# Side-chain edits in a minibinder for ribosomal protein L30

An isoleucine on a loop of bacterial 50S ribosomal protein L30 offers a hydrophobic foothold in a site otherwise rich in charged and polar side chains. This site is the target of a 75-residue helical minibinder. All structures and outcomes described here are computed, and no binding has been measured.

Target sequence: MELRRGRRRRVASKKLKLQLTRSLIGLSPKQEATVRALGLRHINQVVVHEDTATIRGMIAKVPHVLRVNHEA

Starting binder sequence: SLSAYFASLSKEELDEAMTRLSEMFVSLVREGLRSGLLSKRQARMFDRLFNKYGNDPEAAFDIVMGLEETIRRNQ

Predicted complex (target, then binder):
């Protein structure tokens, strides 16, 4: 337990905090499916995901309706 | 009151209510446009209102009800 030093304390940046900031009205069915697959169902809802290439690819499909921050 | 009602909800209950209101909003705008009962200008106005105020449950409810009434009036 105490064997690990503080070097590992700051790796929490592996998480992404996503917030839906606009309604789904202007999205294509495919884009809407991407938002739903991210777990977002209503405006201002927040979800946390692993920072992976798959998640980043999904974010890139709907950049105008998401706010993205790194989770500590 | 409506405000008191929303204030009484648990976090989970409020999330479900907001999900339902968001689904109703999107469905009404899309159906109104498809059927011709809602103009593109009206749809943009309601969408702007929902984006600005729709994070407040009472405002979201009022926007959805106003949208439904607008579509109903045009039938």
């Amino acid at each position: 337990m105490e064997l690990r030093r503080g070097r590992r304390r700051r790796v929490a940046s592996k998480k992404l905090k996503l917030q839906l900031t606009r309604s789904l009205i202007g999205l294509s069915p495919k884009q809407e499916a991407t938002v739903r697959a991210l777990g977002l169902r209503h405006i201002n809802q927040v979800v946390v995901h692993e920072d992976t290439a798959t998640i980043r690819g999904m974010i890139a499909k709907v950049p105008h309706v998401l706010r993205v921050n790194h989770e500590a | 009151s409506l405000s008191a009602y929303f204030a009484s909800l648990s976090k989970e209950e409020l999330d479900e209510a907001m999900t339902r209101l968001s689904e109703m909003f999107v469905s009404l705008v899309r159906e109104g446009l498809r059927s011709g009962l809602l103009s593109k200008r009206q749809a943009r106005m309601f969408d702007r209102l929902f984006n600005k105020y729709g994070n407040d449950p009472e405002a979201a409810f009022d926007i959805v009800m106003g949208l439904e009434e607008t579509i109903r009036r045009n039938q």

Each step edits the working design, meaning the best binder so far, beginning with this starting sequence.

## 1. E16P, M18E and N51L

In binder helix 2, E16P replaces a glutamate paired with target Arg41, and M18E a methionine resting on target His42. In helix 3, N51L replaces an asparagine hydrogen-bonded to the target's Ser23 backbone. Relative to the working design, the edits make the predicted interaction weaker and are dropped. No reliable pose emerges. Proline may disturb the helix, and leucine's side chain cannot hydrogen-bond, but their effects are not separated.

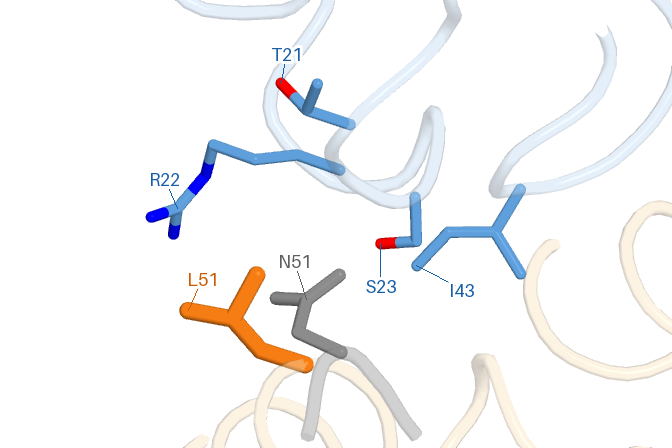
N51L overlaid on the earlier pose near target Arg22, Ser23 and Ile43, with the old side chain gray, the new one orange and target residues blue. Throughout, dashed lines are the polar contacts of just the one model drawn; the text follows the consensus of the predictions, so the two can differ.

## 2. T19S and E68R

T19S trims a helix 2 threonine lying against target Arg41, while E68R reverses a helix 4 charge with no stable target contact. With the working design as the baseline, the pair raises predicted affinity and is kept. Ser19 still meets Arg41, and Arg68 stays unengaged. Binder Ser22 gains a hydrogen bond to the Arg41 backbone, and binder Glu23 gains a salt bridge to that arginine as binder Asp15 loses its own. The smaller serine may let Arg41 settle differently, although E68R could also contribute.

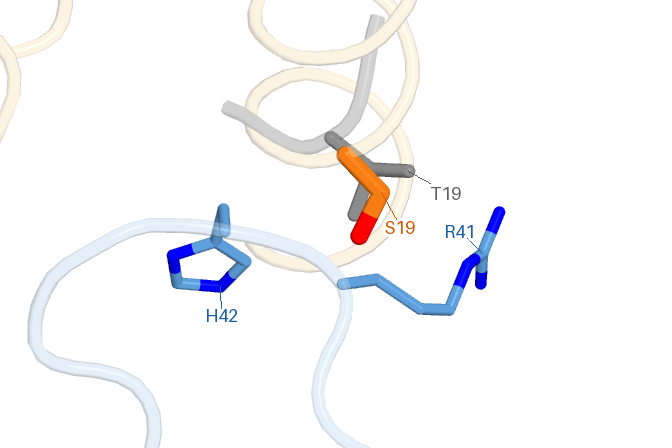
T19S beside target Arg41 and His42.

## 3. N51D and N55D

N51D acidifies an asparagine that touches target Arg22 and Ile43 and bonds to the Ser23 backbone. N55D does the same to a loop asparagine against target Asn44. On this prediction, the edits would make binding weaker, so neither is kept. The binder's placement becomes uncertain, possibly because aspartate cannot donate a hydrogen bond as the amide can.

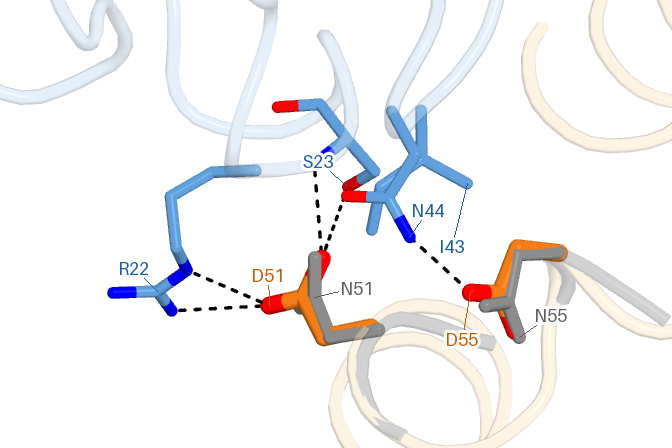
N51D and N55D near target Arg22, Ser23, Ile43 and Asn44.

## 4. E23D

E23D shortens the helix 2 glutamate paired with target Arg41. The modelled interaction is stronger than the working design's, and the edit is carried forward. Asp23 bridges target Arg36 as well as Arg41, and binder Phe50 comes to rest on target Ile43. The shorter side chain probably holds its charge where both arginines can share it.

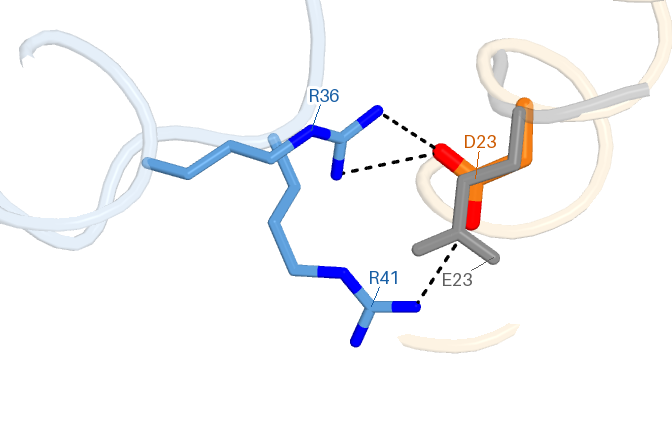
E23D with target Arg36 and Arg41.

## 5. D23G, V29I and F50H

D23G removes that bridging aspartate, V29I enlarges a helix 2 valine on target Ile25, and F50H replaces the helix 3 ring on target Ile43. Together they lower predicted affinity far below the baseline and are discarded. No dependable pose is found. Lost charge pairing, a more flexible helix and poorer hydrophobic packing are all plausible causes.

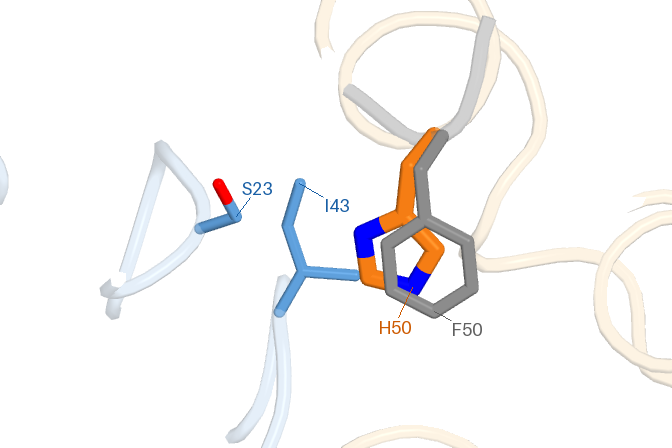
F50H near target Ser23 and Ile43.

## 6. V26N and N55D

V26N replaces a helix 2 valine against target Ile25, and N55D again alters the loop residue beside target Asn44. On this prediction, binding would be weaker, and the working design stands. Asn26 still touches Ile25, while Asp55 keeps its contact and adds a hydrogen bond to Asn44. Placing a polar amide against a hydrocarbon may cost more than that bond returns, though N55D may itself be unfavorable.

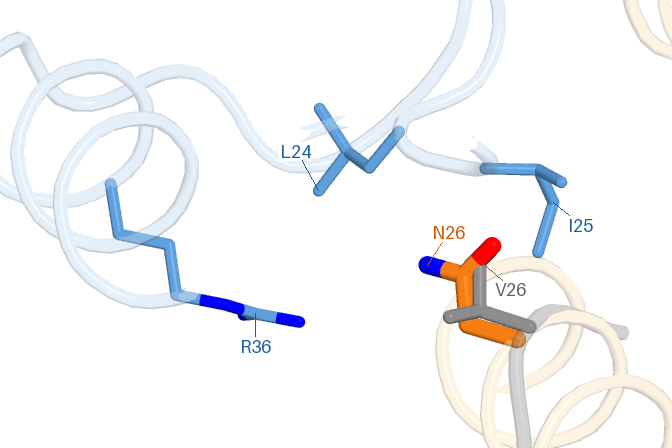
V26N near target Leu24, Ile25 and Arg36.

## 7. E16D

E16D shortens another helix 2 glutamate that forms a salt bridge with target Arg41. Relative to the working design, it makes the computed interaction weaker and is not kept. Asp16 retains the bridge, so the contacts do not explain the loss, although the longer glutamate may reach with less strain.

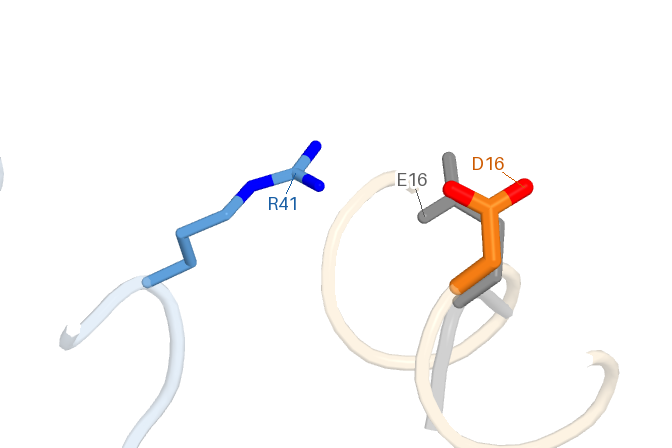
E16D beside target Arg41.

## 8. D15H and E16K

D15H replaces a helix 2 aspartate hydrogen-bonded to target His42, and E16K reverses the charge facing target Arg41. Predicted affinity falls sharply from the baseline, and both edits are dropped. The model cannot place the binder reliably. Repulsion between lysine and Arg41 is a likely contributor, but the histidine's share is unknown.

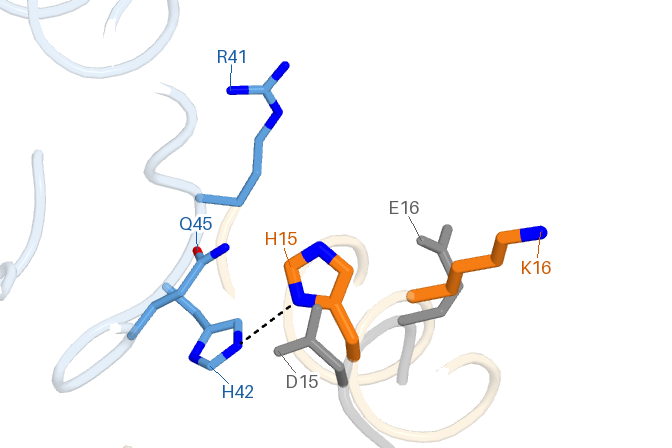
D15H and E16K near target Arg41, His42 and Gln45.

## 9. V26W

V26W puts a bulky indole in place of the valine on target Ile25. On this prediction, the edit would make binding far weaker, so valine stays. No convincing pose remains. Tryptophan is hydrophobic too, which suggests that the difficulty is a lack of room.

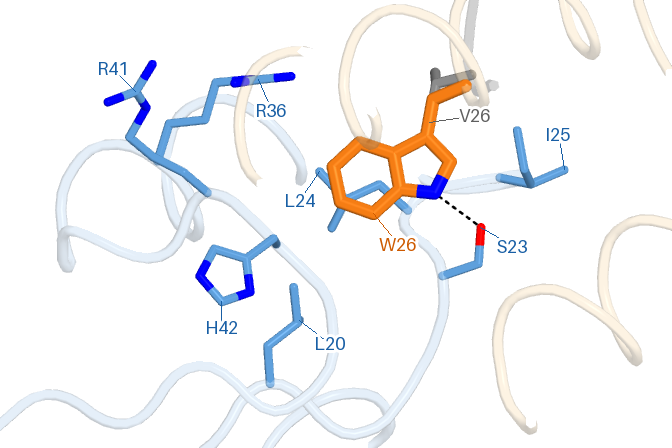
V26W among target residues including Leu24, Ile25, Arg36 and Arg41.

## 10. D15L, R30V and D47Y

D15L replaces the partner of target His42. R30V replaces a helix 2 arginine that pairs with target Glu32 and bonds to the Leu24 backbone. D47Y replaces a helix 3 aspartate that bonds to target Ser23 and touches Ile25. The predicted interaction is much weaker than the working design's, and the set is rejected. The pose is unresolved, and either lost polar contacts or tyrosine's bulk could be responsible.

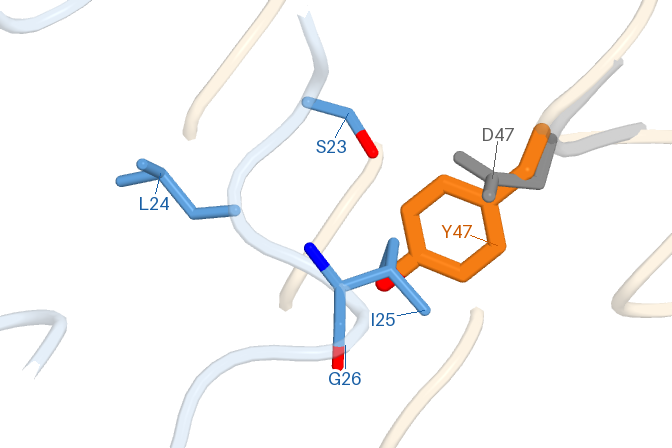
D47Y overlaid on the earlier pose near target Ser23, Leu24 and Ile25.

## 11. N51E

N51E puts a longer, acidic side chain in place of the asparagine bonded to the target's Ser23 backbone. With the working design as the baseline, it lowers predicted affinity and is dropped. Yet Glu51 keeps a bond to that backbone, touches target Arg22 and Ile43, and forms a salt bridge with Arg22. These contacts do not account for the result, which may reflect the cost of partly burying a charge.

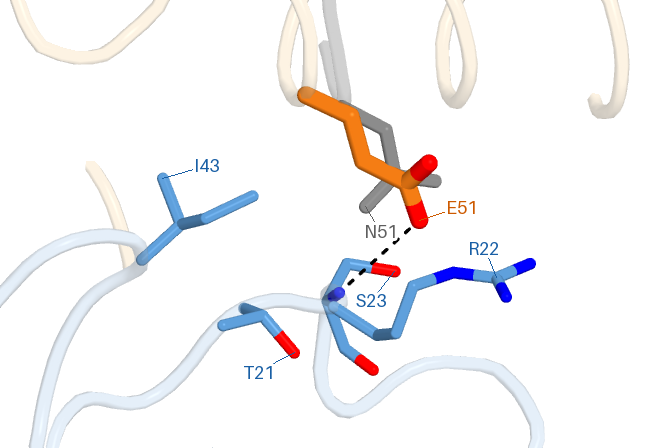
N51E with target Thr21, Arg22, Ser23 and Ile43.

## 12. F25Y, R30Y and F50T

F25Y adds a hydroxyl to a helix 2 ring on target Ile25, R30Y removes the charge paired with target Glu32, and F50T shrinks the residue on target Ile43. On this prediction, binding would be far weaker, and none is retained. The binder has no well-defined placement, perhaps because packing and charge pairing suffer together.

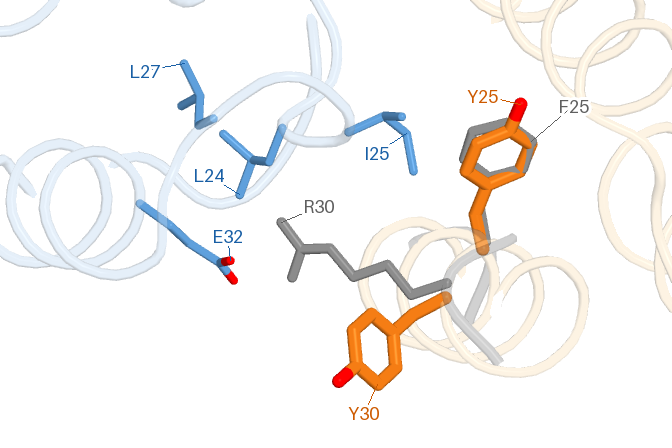
F25Y and R30Y overlaid on the earlier pose near target Leu24, Ile25, Leu27 and Glu32.

## 13. A60Q

A60Q lengthens a helix 4 alanine that has no persistent target contact. Relative to the working design, it makes the predicted interaction stronger and is adopted. Gln60 only grazes target Ile43, while binder Asn55 gains a hydrogen bond to target Asn44. The benefit may be indirect, with glutamine helping to position the nearby binder loop.

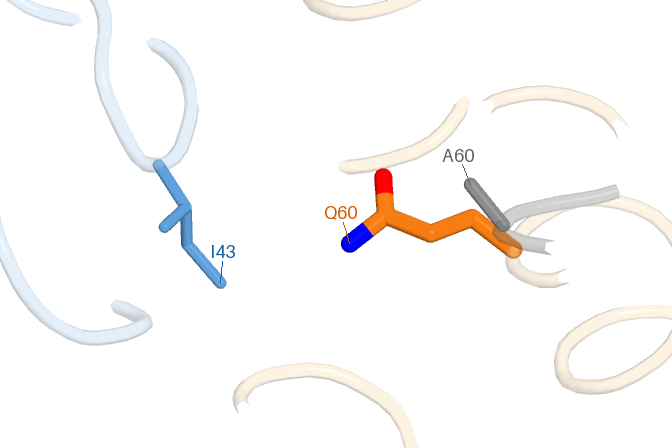
A60Q near target Ile43.

## 14. R34K

R34K exchanges basic residues at a helix 2 position that does not steadily engage the target. It keeps computed affinity at baseline, and the working design is unchanged. Lys34 is likewise unengaged. A hydrogen bond from binder Asp15 to target Gln45 disappears, apparently at little cost.

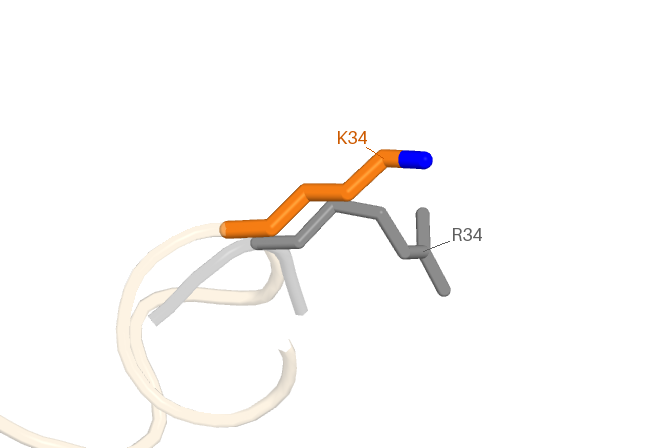
R34K, with no target residue close enough to draw.

## 15. Q42D

Q42D puts an acid in place of a helix 3 glutamine with no lasting target contact. On this prediction, it would make binding weaker, so glutamine stays. Binder Asp42 also finds no partner on the target, leaving the loss unexplained by contacts. Aspartate's low helix propensity is one possibility.

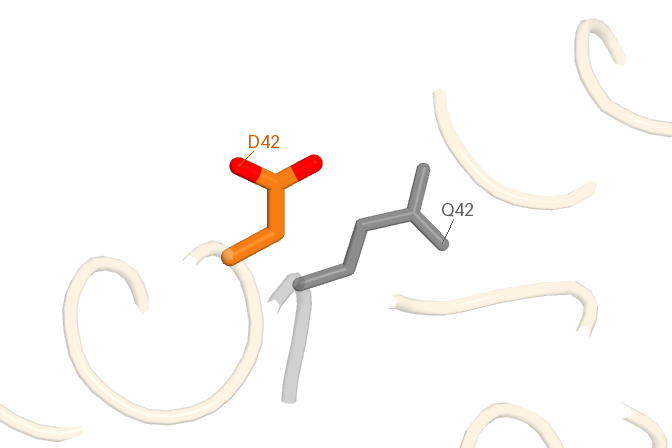
Q42D, with no target residue near enough to show.

## 16. D15S

D15S replaces the aspartate hydrogen-bonded to target His42 and Gln45. Relative to the working design, the modelled interaction is neither stronger nor weaker, and the edit is not adopted. Ser15 keeps the bond to His42 alone, suggesting that a small polar group suffices here without a charge.

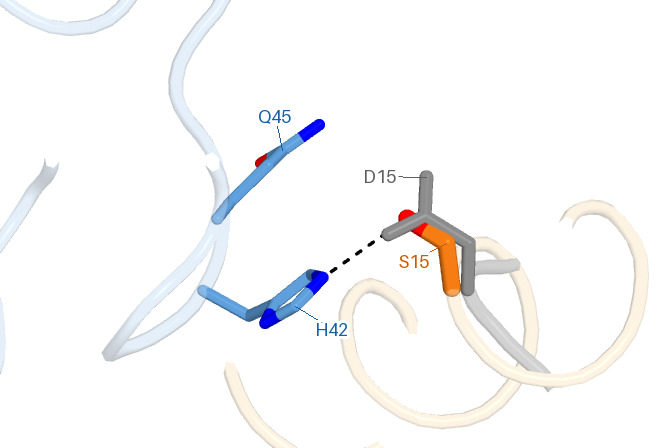
D15S beside target His42 and Gln45.

## 17. S19P, S22E and F25L

Along helix 2, S19P replaces the serine against target Arg41, S22E the serine that bonds to the Arg41 backbone and touches target His42, and F25L the ring on target Ile25. The edits greatly lower predicted affinity from the baseline and are discarded. No trustworthy pose results. Proline may distort the helix, glutamate may crowd a close approach, and leucine may cover Ile25 less well.

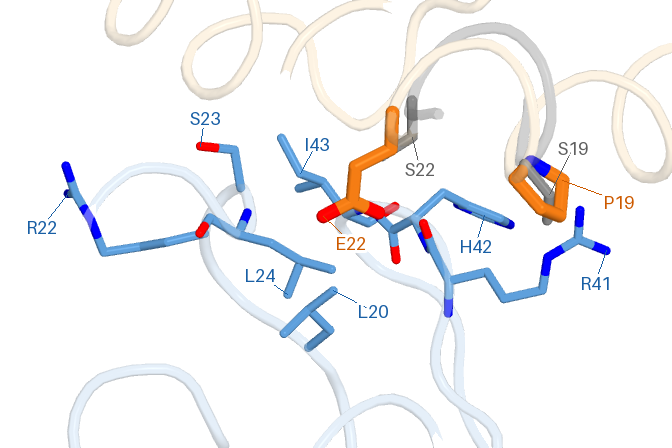
S22E and S19P overlaid on the earlier pose near target residues including Arg41, His42 and Ile43.

## 18. D47F and G54W

D47F replaces the aspartate contacting target Ser23 and Ile25, and G54W a loop glycine that just brushes target Ile43 and Asn44. On this prediction, the pair would make binding much weaker, and it is rejected. The bound arrangement is uncertain. Phenylalanine cannot supply the Ser23 hydrogen bond, and either ring may be too large for its space.

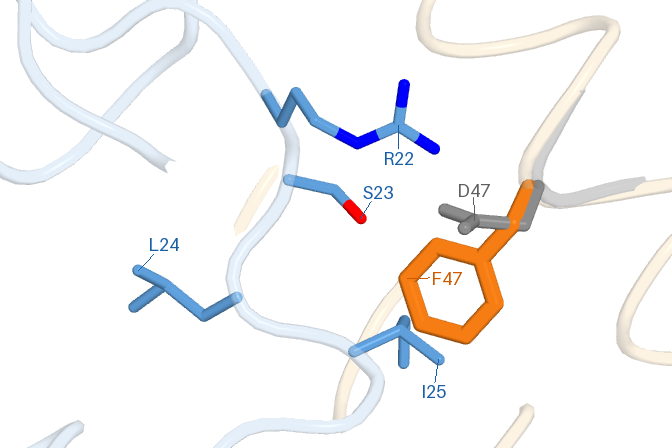
D47F overlaid on the earlier pose near target Arg22, Ser23, Leu24 and Ile25.

## 19. S27K, R30K and E69D

R30K replaces the arginine linked to target Glu32 and the Leu24 backbone. S27K in helix 2 and E69D in helix 4 alter residues without stable target contacts. Relative to the working design, the edits make the predicted interaction stronger, and all are kept. Lys30 retains the Glu32 salt bridge but loses the backbone bond, while Lys27 and Asp69 remain unengaged. The contacts do not explain the gain, and no single edit can be credited.

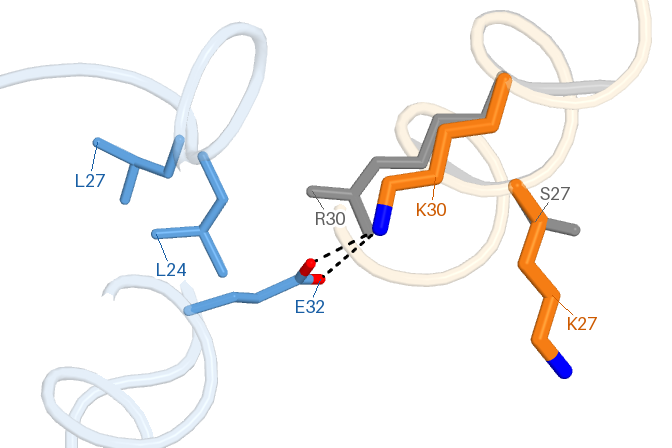
R30K and S27K near target Leu24, Leu27 and Glu32.

## The resulting design

The best design carries T19S, E23D, S27K, R30K, A60Q, E68R and E69D. It is predicted to bind far better than the starting binder, and its interface is modelled with confidence.

Final binder sequence: SLSAYFASLSKEELDEAMSRLSDMFVKLVKEGLRSGLLSKRQARMFDRLFNKYGNDPEAQFDIVMGLRDTIRRNQ

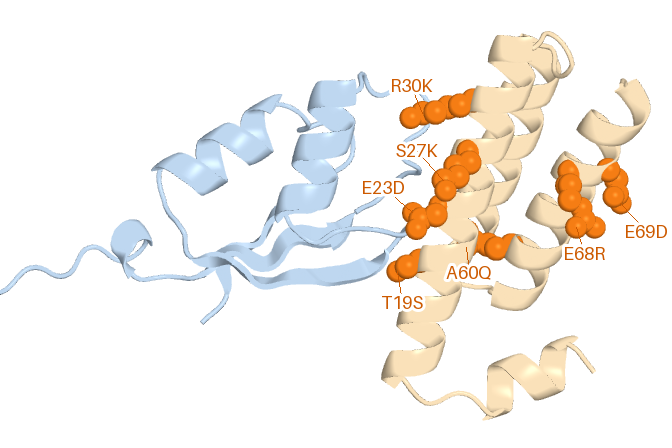
The final complex, with the target pale blue, the binder pale orange and side chains that differ from the start as orange spheres.

## What the target asks of a binder

The predictions favor a helix that presents acids to the target's arginines, with length suited to position: glutamate at binder position 16 for Arg41, and aspartate at 23 for Arg36 and Arg41. Small binder residues, Ser19 and Ser22, lie against the Arg41 loop, while binder Met18 and either aspartate or serine at 15 meet target His42. A positive charge at binder position 30 complements target Glu32.

The favored hydrophobic contacts place binder Phe25, Val26 and Val29 around target Ile25, and binder Phe50 on target Ile43. Binder Asp47 and Asn51 hydrogen-bond to target Ser23, and binder Asn55 to target Asn44, apparently helped by glutamine at 60.

In the binder, the predictions argue directly against tryptophan at 26, glutamate at 51, and aspartate at 16 or 42. Combined edits also caution, less specifically, against proline in helix 2, a positive charge at 16, loss of the charges at 23 and 30, polar replacements at 26 or 50, and large rings at 47 or 54.